# Mutating a minibinder against a NadR/Ttd14 AAA domain-containing protein

The target was a NadR/Ttd14 AAA domain-containing protein, possibly just one domain of it.

Target sequence: MKIGFCGTMSVGKTTLVNALAELPEFKDYKFRTERSKYLMELGIPLNTDSTVKGQAVFLAERASELMNDNIITDRTIIDVMAFAKCSKSMYYFEADDFCQFASYMLEEYDYIFYVSPEGVDIENNGVRETDAEYRKEIDDTIQLLLSKYRHRIKNLIEIKGSTEERIKSVKLSVLS

Starting binder: MKIKKILIAKFKDQETGNILYLVLAKVKDDDGNKFLALDLIEMDDDGDLYYVKVEPFAELIDEDLEEQIYEEVRKQ

Computed backbone of the complex, before any changes:
């Protein structure tokens, strides 16, 4: 199966995916976690300032992941679409056209798990107000995109709570 | 390889004025294996087409498939 986790920054998504990687039930899965360092080494910004060309590189990373069977990813096509919609370097019509193009890749996922920021108190961990506003903008955009393109997603599941509670939800969904 | 579905989006590179084509192709080989190809193609002001070679982009290894994709891009 092809399983993707989407969610804004600082919601425990990477912690969850790393914990799943330790489970014997997922031993035959490939894991793709945190690609931001690779993009930073290429000089591609990870914030709202990427152009269409920069967003296409992010999209190509997701496409390379989706060429694999039995894969679990720590970002999805939805995340790339959200960054494009929030990009200050793209016109609204460019971002809309990009998202519509990228949305045709959503059918490759068997499951998309939306990692909710609900109940995750990150604003008390020294996050600057600007980072919190961007984090919220991305989350709002993810939710809008999931709603708009729901018809292209085979299985969409919202997961909340502790890492342990989130793991239990994932197992019940994909192993039953 | 045979193209089963192709989608092309056209954008302008604001810095160079070149045209950028994002190409999503669902392809099938002779053994029935299915592949997803995402390509980024740039057209310069002379009309010449170039692949943007970045590590995560798939390169076309099938000369026939490459020709088919260029023909579809030139129709845009």
């Amino acid at each position: 199966m092809k399983i993707g986790f989407c969610g804004t920054m600082s919601v425990g998504k990477t912690t969850l995916v790393n914990a799943l990687a330790e489970l014997p039930e997922f031993k035959d899965y490939k894991f793709r976690t945190e690609r931001s360092k690779y993009l930073m080494e290429l000089g591609i910004p990870l914030n709202t300032d990427s152009t269409v060309k920069g967003q296409a590189v992010f999209l190509a990373e997701r496409a390379s992941e989706l060429m694999n069977d039995n894969i679990i990813t720590d970002r999805t096509i939805i995340d790339v679409m959200a960054f494009a919609k929030c990009s200050k370097s793209m016109y609204y019509f460019e971002a809309d056209d990009f998202c519509q193009f990228a949305s045709y890749m959503l059918e490759e996922y068997d499951y998309i798990f939306y990692v909710s920021p609900e109940g995750v108190d990150i604003e008390n961990n020294g996050v600057r107000e600007t980072d919190a506003e961007y984090r919220k903008e991305i989350d709002d955009t993810i939710q809008l995109l999931l709603s708009k393109y729901r018809h292209r997603i085979k299985n969409l599941i919202e997961i909340k709570g502790s890492t342990e509670e989130r793991i239990k939800s994932v197992k019940l969904s994909v192993l039953s | 390889m045979k193209i089963k579905k192709i989608l092309i989006a056209k954008f302008k590179d604001q810095e160079t004025g070149n045209i950028l084509y994002l190409v999503l192709a669902k392809v099938k080989d002779d053994d029935g294996n299915k592949f997803l190809a995402l390509d980024l193609i740039e057209m310069d002001d002379d009309g010449d087409l170039y692949y943007v070679k970045v590590e995560p982009f798939a390169e076309l290894i099938d000369e026939d498939l490459e020709e088919q994709i260029y023909e579809e891009v030139r129709k845009q």

All structures and binding outcomes here were computed rather than measured.

## Candidate 1: P56L

The binder's Pro56 sat in a loop against the target's Tyr38, Ala60 and Glu61. The P56L variant was predicted to bind about as tightly as the starting design, which remained the parent sequence. Of those partners, leucine kept only Glu61, but the binder's Leu40 and Leu60 reached the target's Lys53 and Met67, respectively. The gains and losses may have cancelled.

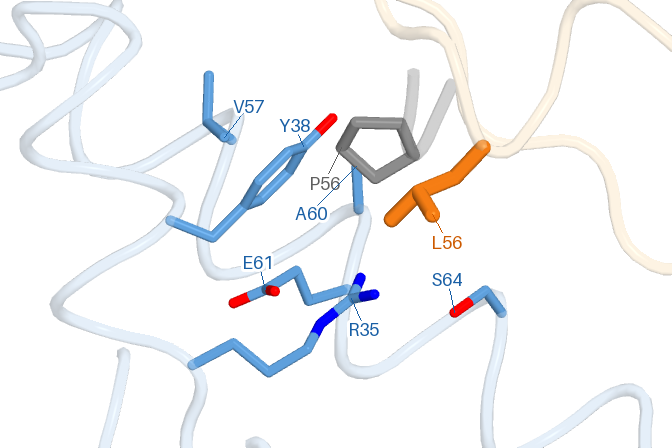
P56L near the target's Tyr38, Ala60 and Glu61, with the old side chain gray, the new one orange and target residues blue. Dashes in these pictures mark polar contacts in a single prediction; the discussion ignores those that don't recur across predictions.

## Candidate 2: V52T

The binder's loop residue Val52 packed against the target's Lys53. Relative to the parent sequence, V52T raised predicted affinity and was carried forward. Threonine made no lasting target contact, and the binder's Val54 lost the target's Val57, so the contacts don't explain the gain. A polar group of similar size may simply suit an exposed position better.

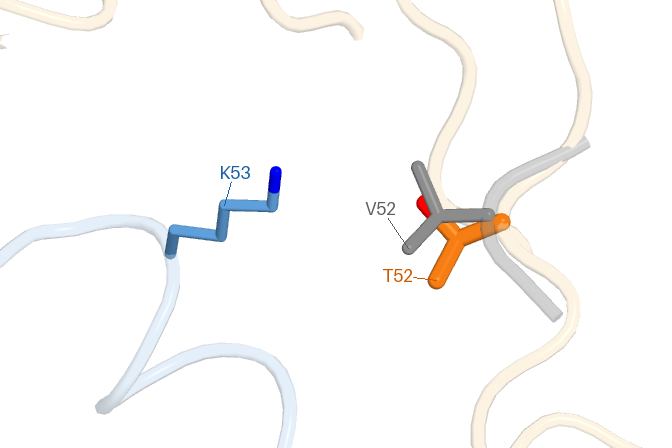
V52T beside the target's Lys53.

## Candidate 3: L7H+Q14R+E55H+F57E

The binder's Leu7, on strand 1, lay against the target's Phe101 and Tyr104, while Gln14 grazed Tyr91 and Glu94. In the loop after strand 3, Glu55 packed against the target's Tyr38 with a backbone hydrogen bond, and Phe57 covered Ala56, Val57 and Ala60. Computed affinity following these mutations turned out higher, and all four joined the parent sequence.

His7 kept the same aromatic partners. Arg14 lay against the target's Tyr91, formed a salt bridge with Glu94 and hydrogen-bonded to the Ser89 backbone. The other loop rearranged: His55 now sat on the target's Ala60 and Glu61, hydrogen-bonding to the latter, while Glu57 only brushed Arg35. Better pairing with the target's glutamates plausibly helped, but no single mutation can take the credit.

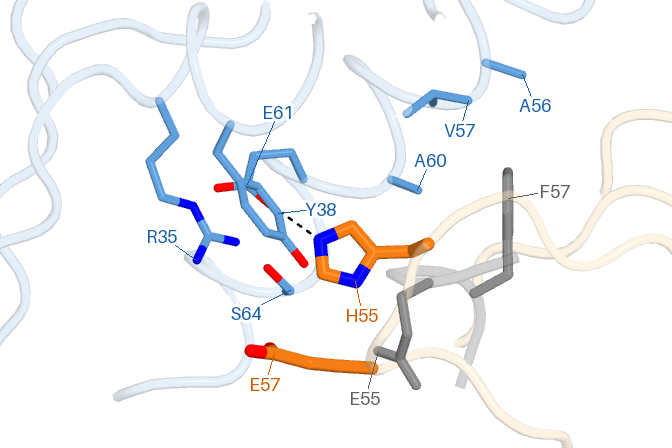
E55H+F57E near the target's Arg35, Tyr38, Ala60 and Glu61.

## Candidate 4: K4R

Lys4, on the binder's first strand, had no steady partner on the target. After K4R, predicted affinity was essentially the same, and the mutation was not kept. Arginine also stayed clear of the target, so preserving the charge away from the interface probably changed little.

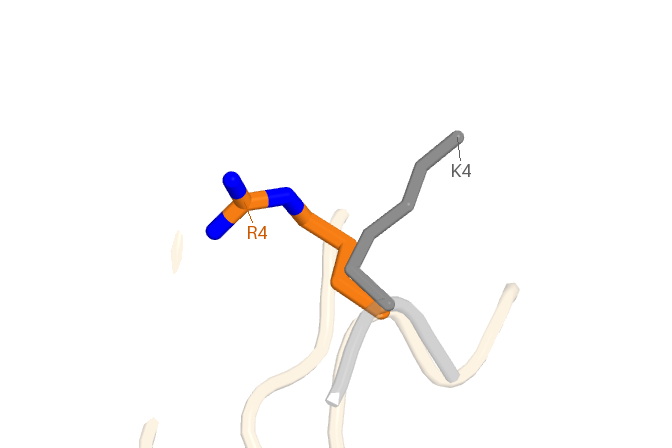
K4R, with no target residue close enough to draw.

## Candidate 5: L40R

Leu40, on the binder's third strand, rested against the target's Lys53. The L40R variant was predicted to bind more tightly and became the parent sequence.

Arginine still packed against Lys53, although this brought like charges together. Elsewhere, the binder's Leu22 gained the target's Ala56, His55 gained Val57, and Glu57 hydrogen-bonded to Tyr38, while a little packing by Leu38 and Val54 was lost. The benefit may have come from this resettling, since the local electrostatics don't account for it.

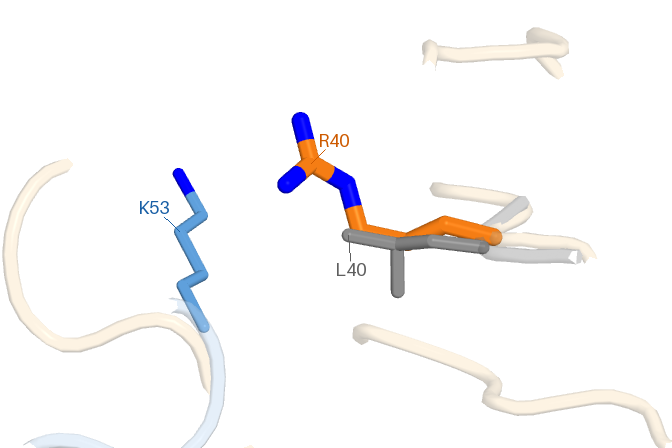
L40R beside the target's Lys53.

## Candidate 6: L24V

The binder's Leu24, on strand 2, touched the target's Phe101, Tyr104 and Met105. With the parent sequence as the baseline, L24V left modelled affinity about level, so leucine stayed. The shorter valine lost Tyr104 but held Phe101 and Met105, suggesting that a smaller hydrophobic side chain covered enough of this helix face.

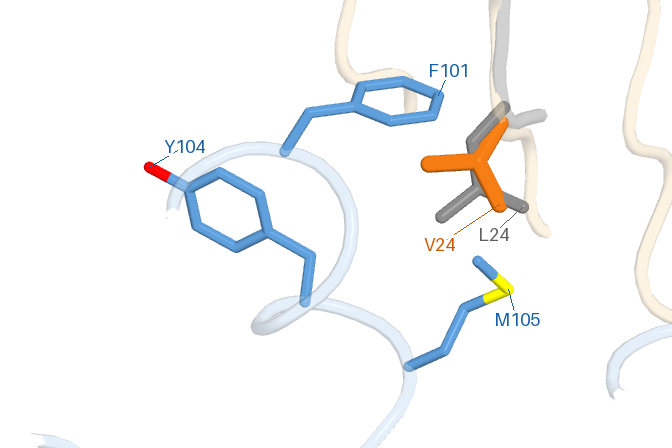
L24V against the target's Phe101, Tyr104 and Met105.

## Candidate 7: V23S

The binder's Val23 only skimmed the target's Phe101. Predicted affinity following V23S was effectively unchanged, and the mutation was dropped. Serine was just as marginal a contact. Side chains alternate sides along a strand, so with Leu22 and Leu24 facing the target, this one probably pointed away.

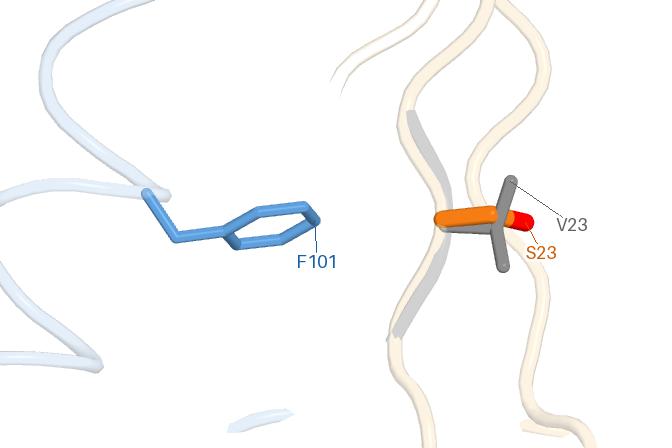
V23S near the target's Phe101.

## Candidate 8: L22Y+L24R+F35L+L38A

These mutations changed the hydrophobic face of the binder's sheet. Leu22 had touched the target's Ala56, Phe98 and Phe101, and Leu24 had touched Phe101, Tyr104 and Met105. Phe35 had rested on the target's Met67, and Leu38 on Leu59, Ala60, Ala63 and Phe101. Afterwards, computed affinity was far lower, and the parent sequence stood.

No reliable bound arrangement emerged, so new contacts could not be read. Crowding by tyrosine, a buried arginine charge and gaps left by the smaller residues could each have contributed.

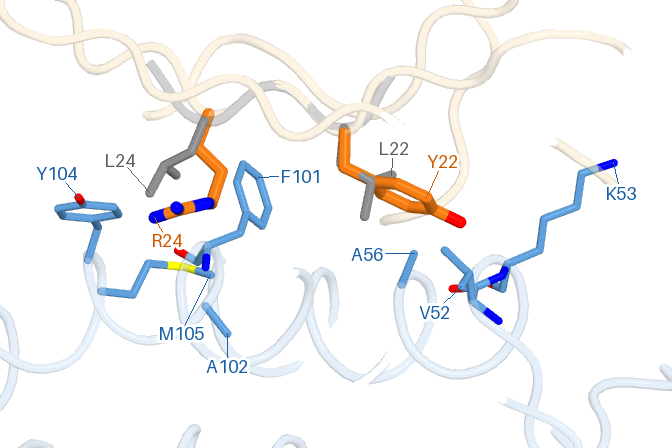
L22Y+L24R, with the variant laid onto the earlier design's pose, near the target's Ala56, Phe101, Tyr104 and Met105.

## Candidate 9: E57D

The binder's Glu57 now formed a salt bridge with the target's Arg35, packed and hydrogen-bonded with Tyr38, and lay near the like-charged Glu61. The E57D variant was predicted to bind about as tightly as the parent sequence and was not adopted. Aspartate kept the salt bridge and hydrogen bond while losing both the Tyr38 packing and the close approach to Glu61. The carboxylate seemed to matter more than its reach.

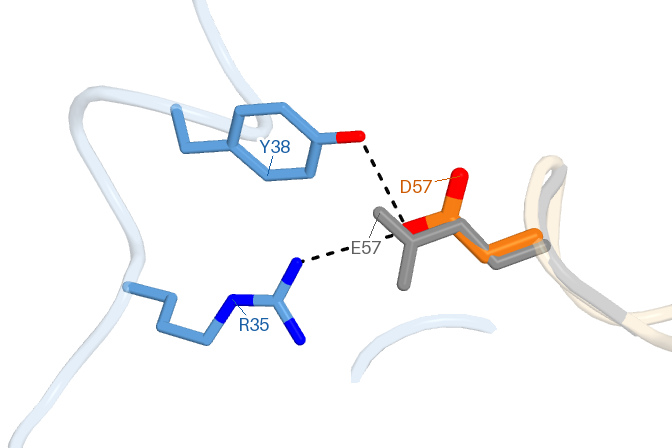
E57D beside the target's Arg35 and Tyr38.

## Candidate 10: H55V

The binder's His55 packed against the target's Val57, Ala60 and Glu61 and hydrogen-bonded to Glu61. Compared with the parent sequence, H55V lowered predicted affinity sharply and was rejected. Valine touched only Ala60, and the binder's Glu57 lost its hydrogen bond to the target's Tyr38. A short, branched side chain with no hydrogen-bond donor apparently could not anchor this loop as the ring had.

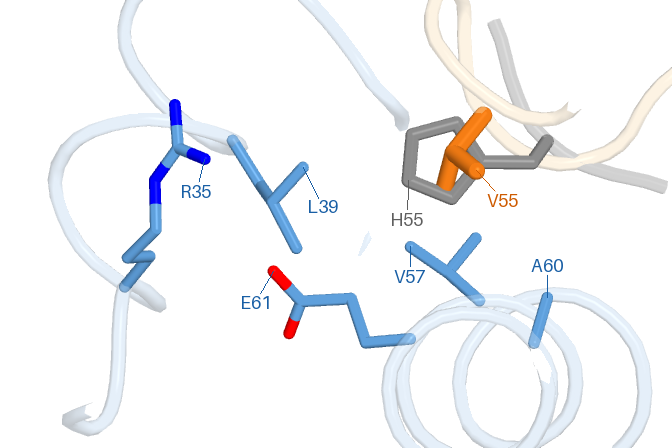
H55V near the target's Val57, Ala60 and Glu61.

## Candidate 11: H55N

This mutation replaced the same histidine, seated on the target's Val57, Ala60 and Glu61, with a polar amide. Modelled affinity following H55N turned out lower, so histidine stayed. Asparagine barely reached the target's Ala60 and Ser64, and the binder's Leu20 and Arg40 came off Lys53. Taken with valine, this suggested that the site needed the ring's reach and packing as well as a donor.

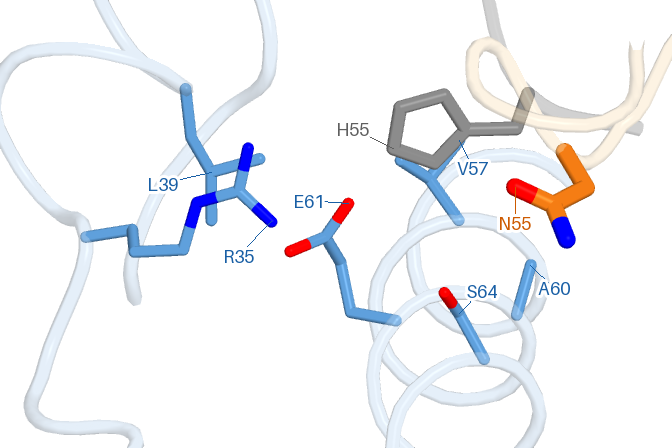
H55N near the target's Ala60, Glu61 and Ser64.

## Candidate 12: A9T

Ala9, on the binder's first strand, sat against the target's Phe101. After A9T, expected affinity was about the same, and alanine was retained. Threonine kept that contact, so there seemed to be room for a slightly larger residue. The binder's Arg40 drew away from the target's Lys53 at no evident cost.

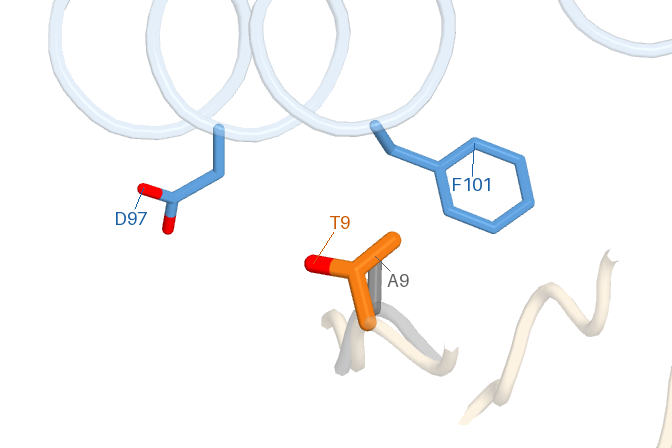
A9T near the target's Asp97 and Phe101.

## Candidate 13: K26R

The binder's Lys26, on strand 2, formed salt bridges with the target's Glu107 and Glu108. The K26R variant was predicted to bind about as tightly as the parent sequence, which was left alone. Arginine preserved the salt bridges and added a hydrogen bond to the target's Tyr104 backbone. Either positive side chain appeared to satisfy this acidic patch.

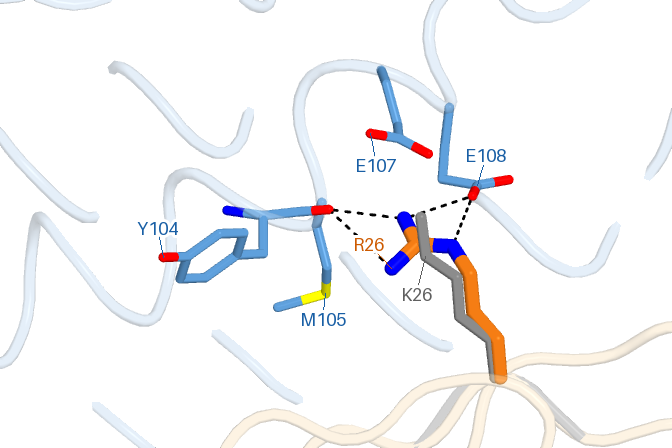
K26R near the target's Tyr104, Glu107 and Glu108.

## Candidate 14: L38F

The binder's Leu38, on strand 3, nestled among the target's Leu59, Ala60, Ala63 and Phe101. Against the parent sequence, L38F lowered computed affinity and was discarded. Phenylalanine kept those partners and added Met105, but the binder's Val54 lost the target's Ala56 and His55 lost Val57. The larger ring may have pushed the neighboring loop out of place, costing more than it added.

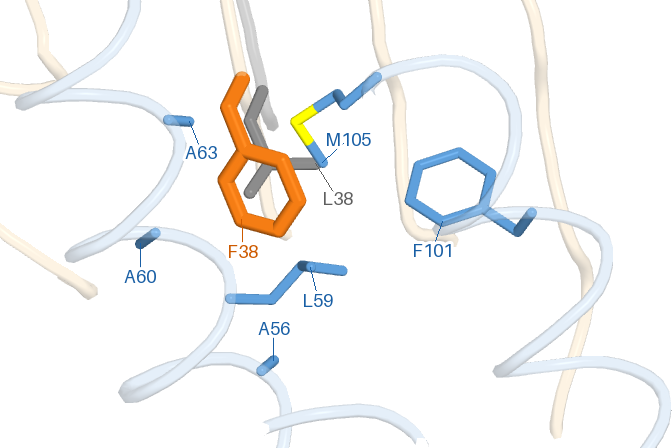
L38F among the target's Leu59, Ala60, Ala63, Phe101 and Met105.

## Candidate 15: K34Y

Lys34, on the binder's third strand, made no sustained target contact. Predicted affinity following K34Y was practically unchanged, and lysine stayed. Tyrosine found no partner either. The binder's Lys5 took over from Lys26 in pairing with the target's Glu107, probably an even exchange.

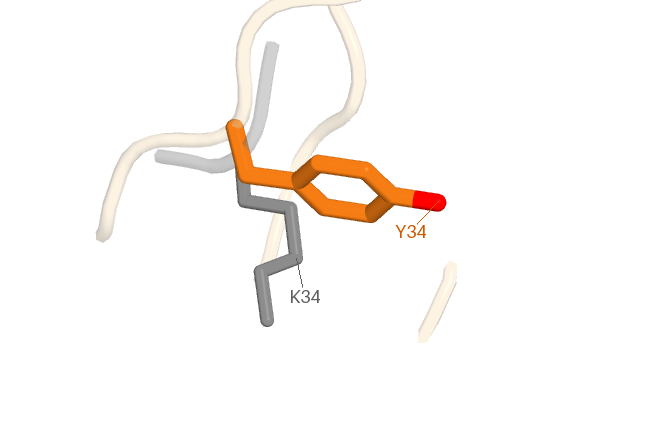
K34Y, with no target residue within drawing range.

## Candidate 16: F11H+L36F+H55T+E57Q

The binder's Phe11 sat among the target's Val52, Glu94, Asp97 and Phe98, and Leu36 touched Glu108. His55 held the target's Val57, Ala60 and Glu61, while Glu57 engaged Arg35 and Tyr38. After these mutations, modelled affinity was much lower, and none was kept.

His11 retained only the target's Val52 and Glu94, while Phe36 added Met105. Thr55 touched only Ala60, and Gln57 moved to the target's Met67 and the Ala63 backbone. Losing His55 was a plausible cause, given the earlier single mutations, but the reduced packing at position 11 and the lost salt bridge could also have mattered.

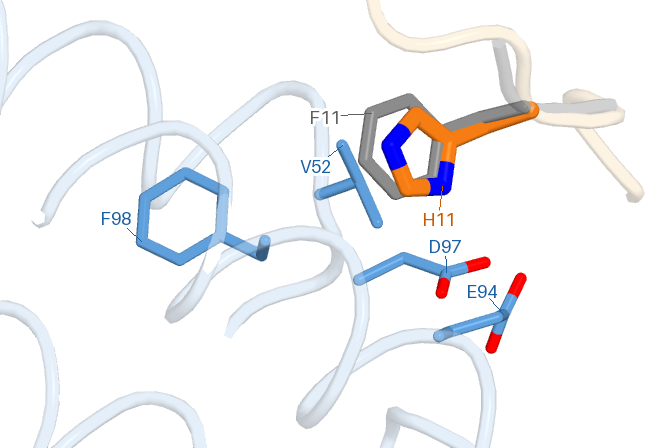
F11H among the target's Val52, Glu94, Asp97 and Phe98.

## Candidate 17: L22R+L24M+K26I+E42D

The binder's Leu22 and Leu24 flanked the target's Phe101, Lys26 paired with Glu107 and Glu108, and Glu42 barely met Lys53. This variant was predicted to bind far less tightly than the parent sequence and was set aside. Its placement on the target was too uncertain to assign contacts. Putting arginine into a hydrophobic patch and removing the charge at position 26 were likely liabilities, though neither was tested alone.

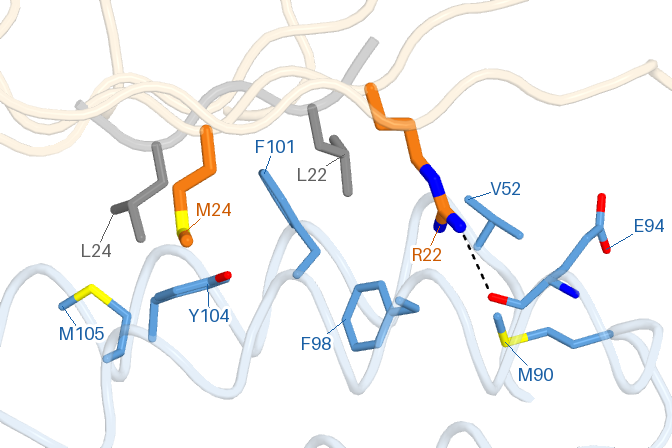
L22R+L24M near the target's Phe98, Phe101, Tyr104 and Met105.

## Candidate 18: P56E

By now the binder's Pro56 rested on the target's Leu42. Relative to the parent sequence, P56E lowered predicted affinity, so proline stayed. Glutamate found no stable partner, the binder's His55 lost its hydrogen bond to the target's Glu61, and Val54 left Ala56. Leucine had been tolerated here in the starting design, so the charge may have been the problem, although the loop had since rearranged.

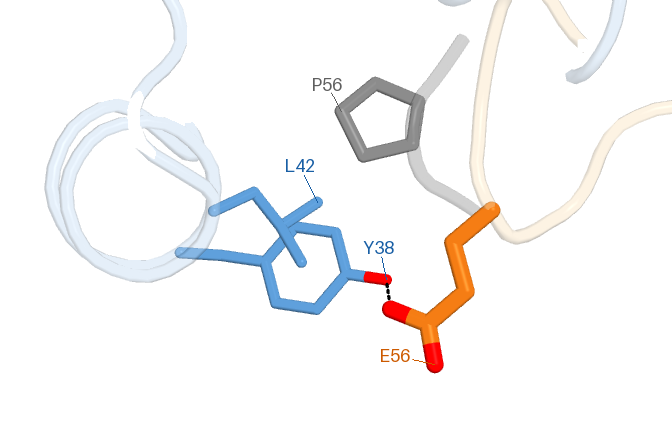
P56E near the target's Tyr38 and Leu42, with the old binder laid onto the new pose.

## The final design and what the target wants

The best design was candidate 5, carrying L7H+Q14R+L40R+V52T+E55H+F57E. It had a confidently modelled interface and was predicted to bind far more tightly than the starting design.

Final binder: MKIKKIHIAKFKDRETGNILYLVLAKVKDDDGNKFLALDRIEMDDDGDLYYTKVHPEAELIDEDLEEQIYEEVRKQ

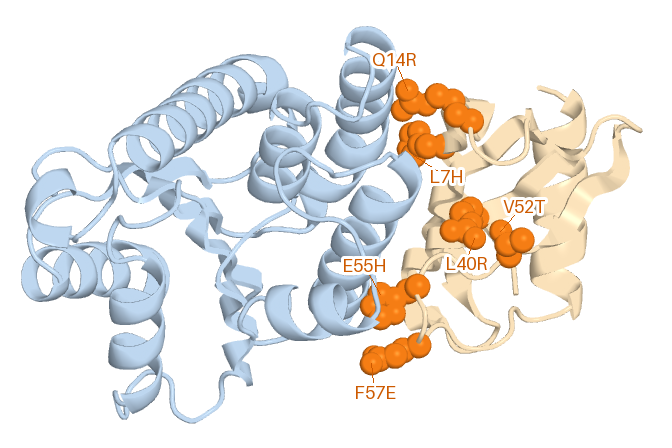
The whole final complex, with the target pale blue, the binder pale orange and side chains that differ from the start as orange spheres.

The predictions favored a hydrophobic sheet face against the target's helices around Ala56, Ala60, Phe98 and Phe101, supplied by the binder's Ala9, Phe11, Leu22, Leu24 and Leu38. Threonine at 9 and valine at 24 were tolerated. Phenylalanine at 38 was disfavored, and both combinations that put arginine into this patch fared very poorly.

Around that center, the predictions favored complementary charges: binder Arg14 by target Glu94, lysine or arginine at 26 by Glu107 and Glu108, and glutamate or aspartate at 57 by Arg35 and Tyr38. Arg14 and Glu57 arrived in a group, so their individual value remained uncertain. Arg40 and Thr52 each improved predicted affinity alone, for less obvious reasons, while the mutations tried at binder positions 4, 23 and 34 made little difference.

The clearest specific preference was for the binder's His55, packing on the target's Val57 and Ala60 and hydrogen-bonding to Glu61. The predictions favored keeping that ring with a nonpolar residue at 56, and avoiding smaller replacements at 55 or a glutamate beside it at 56.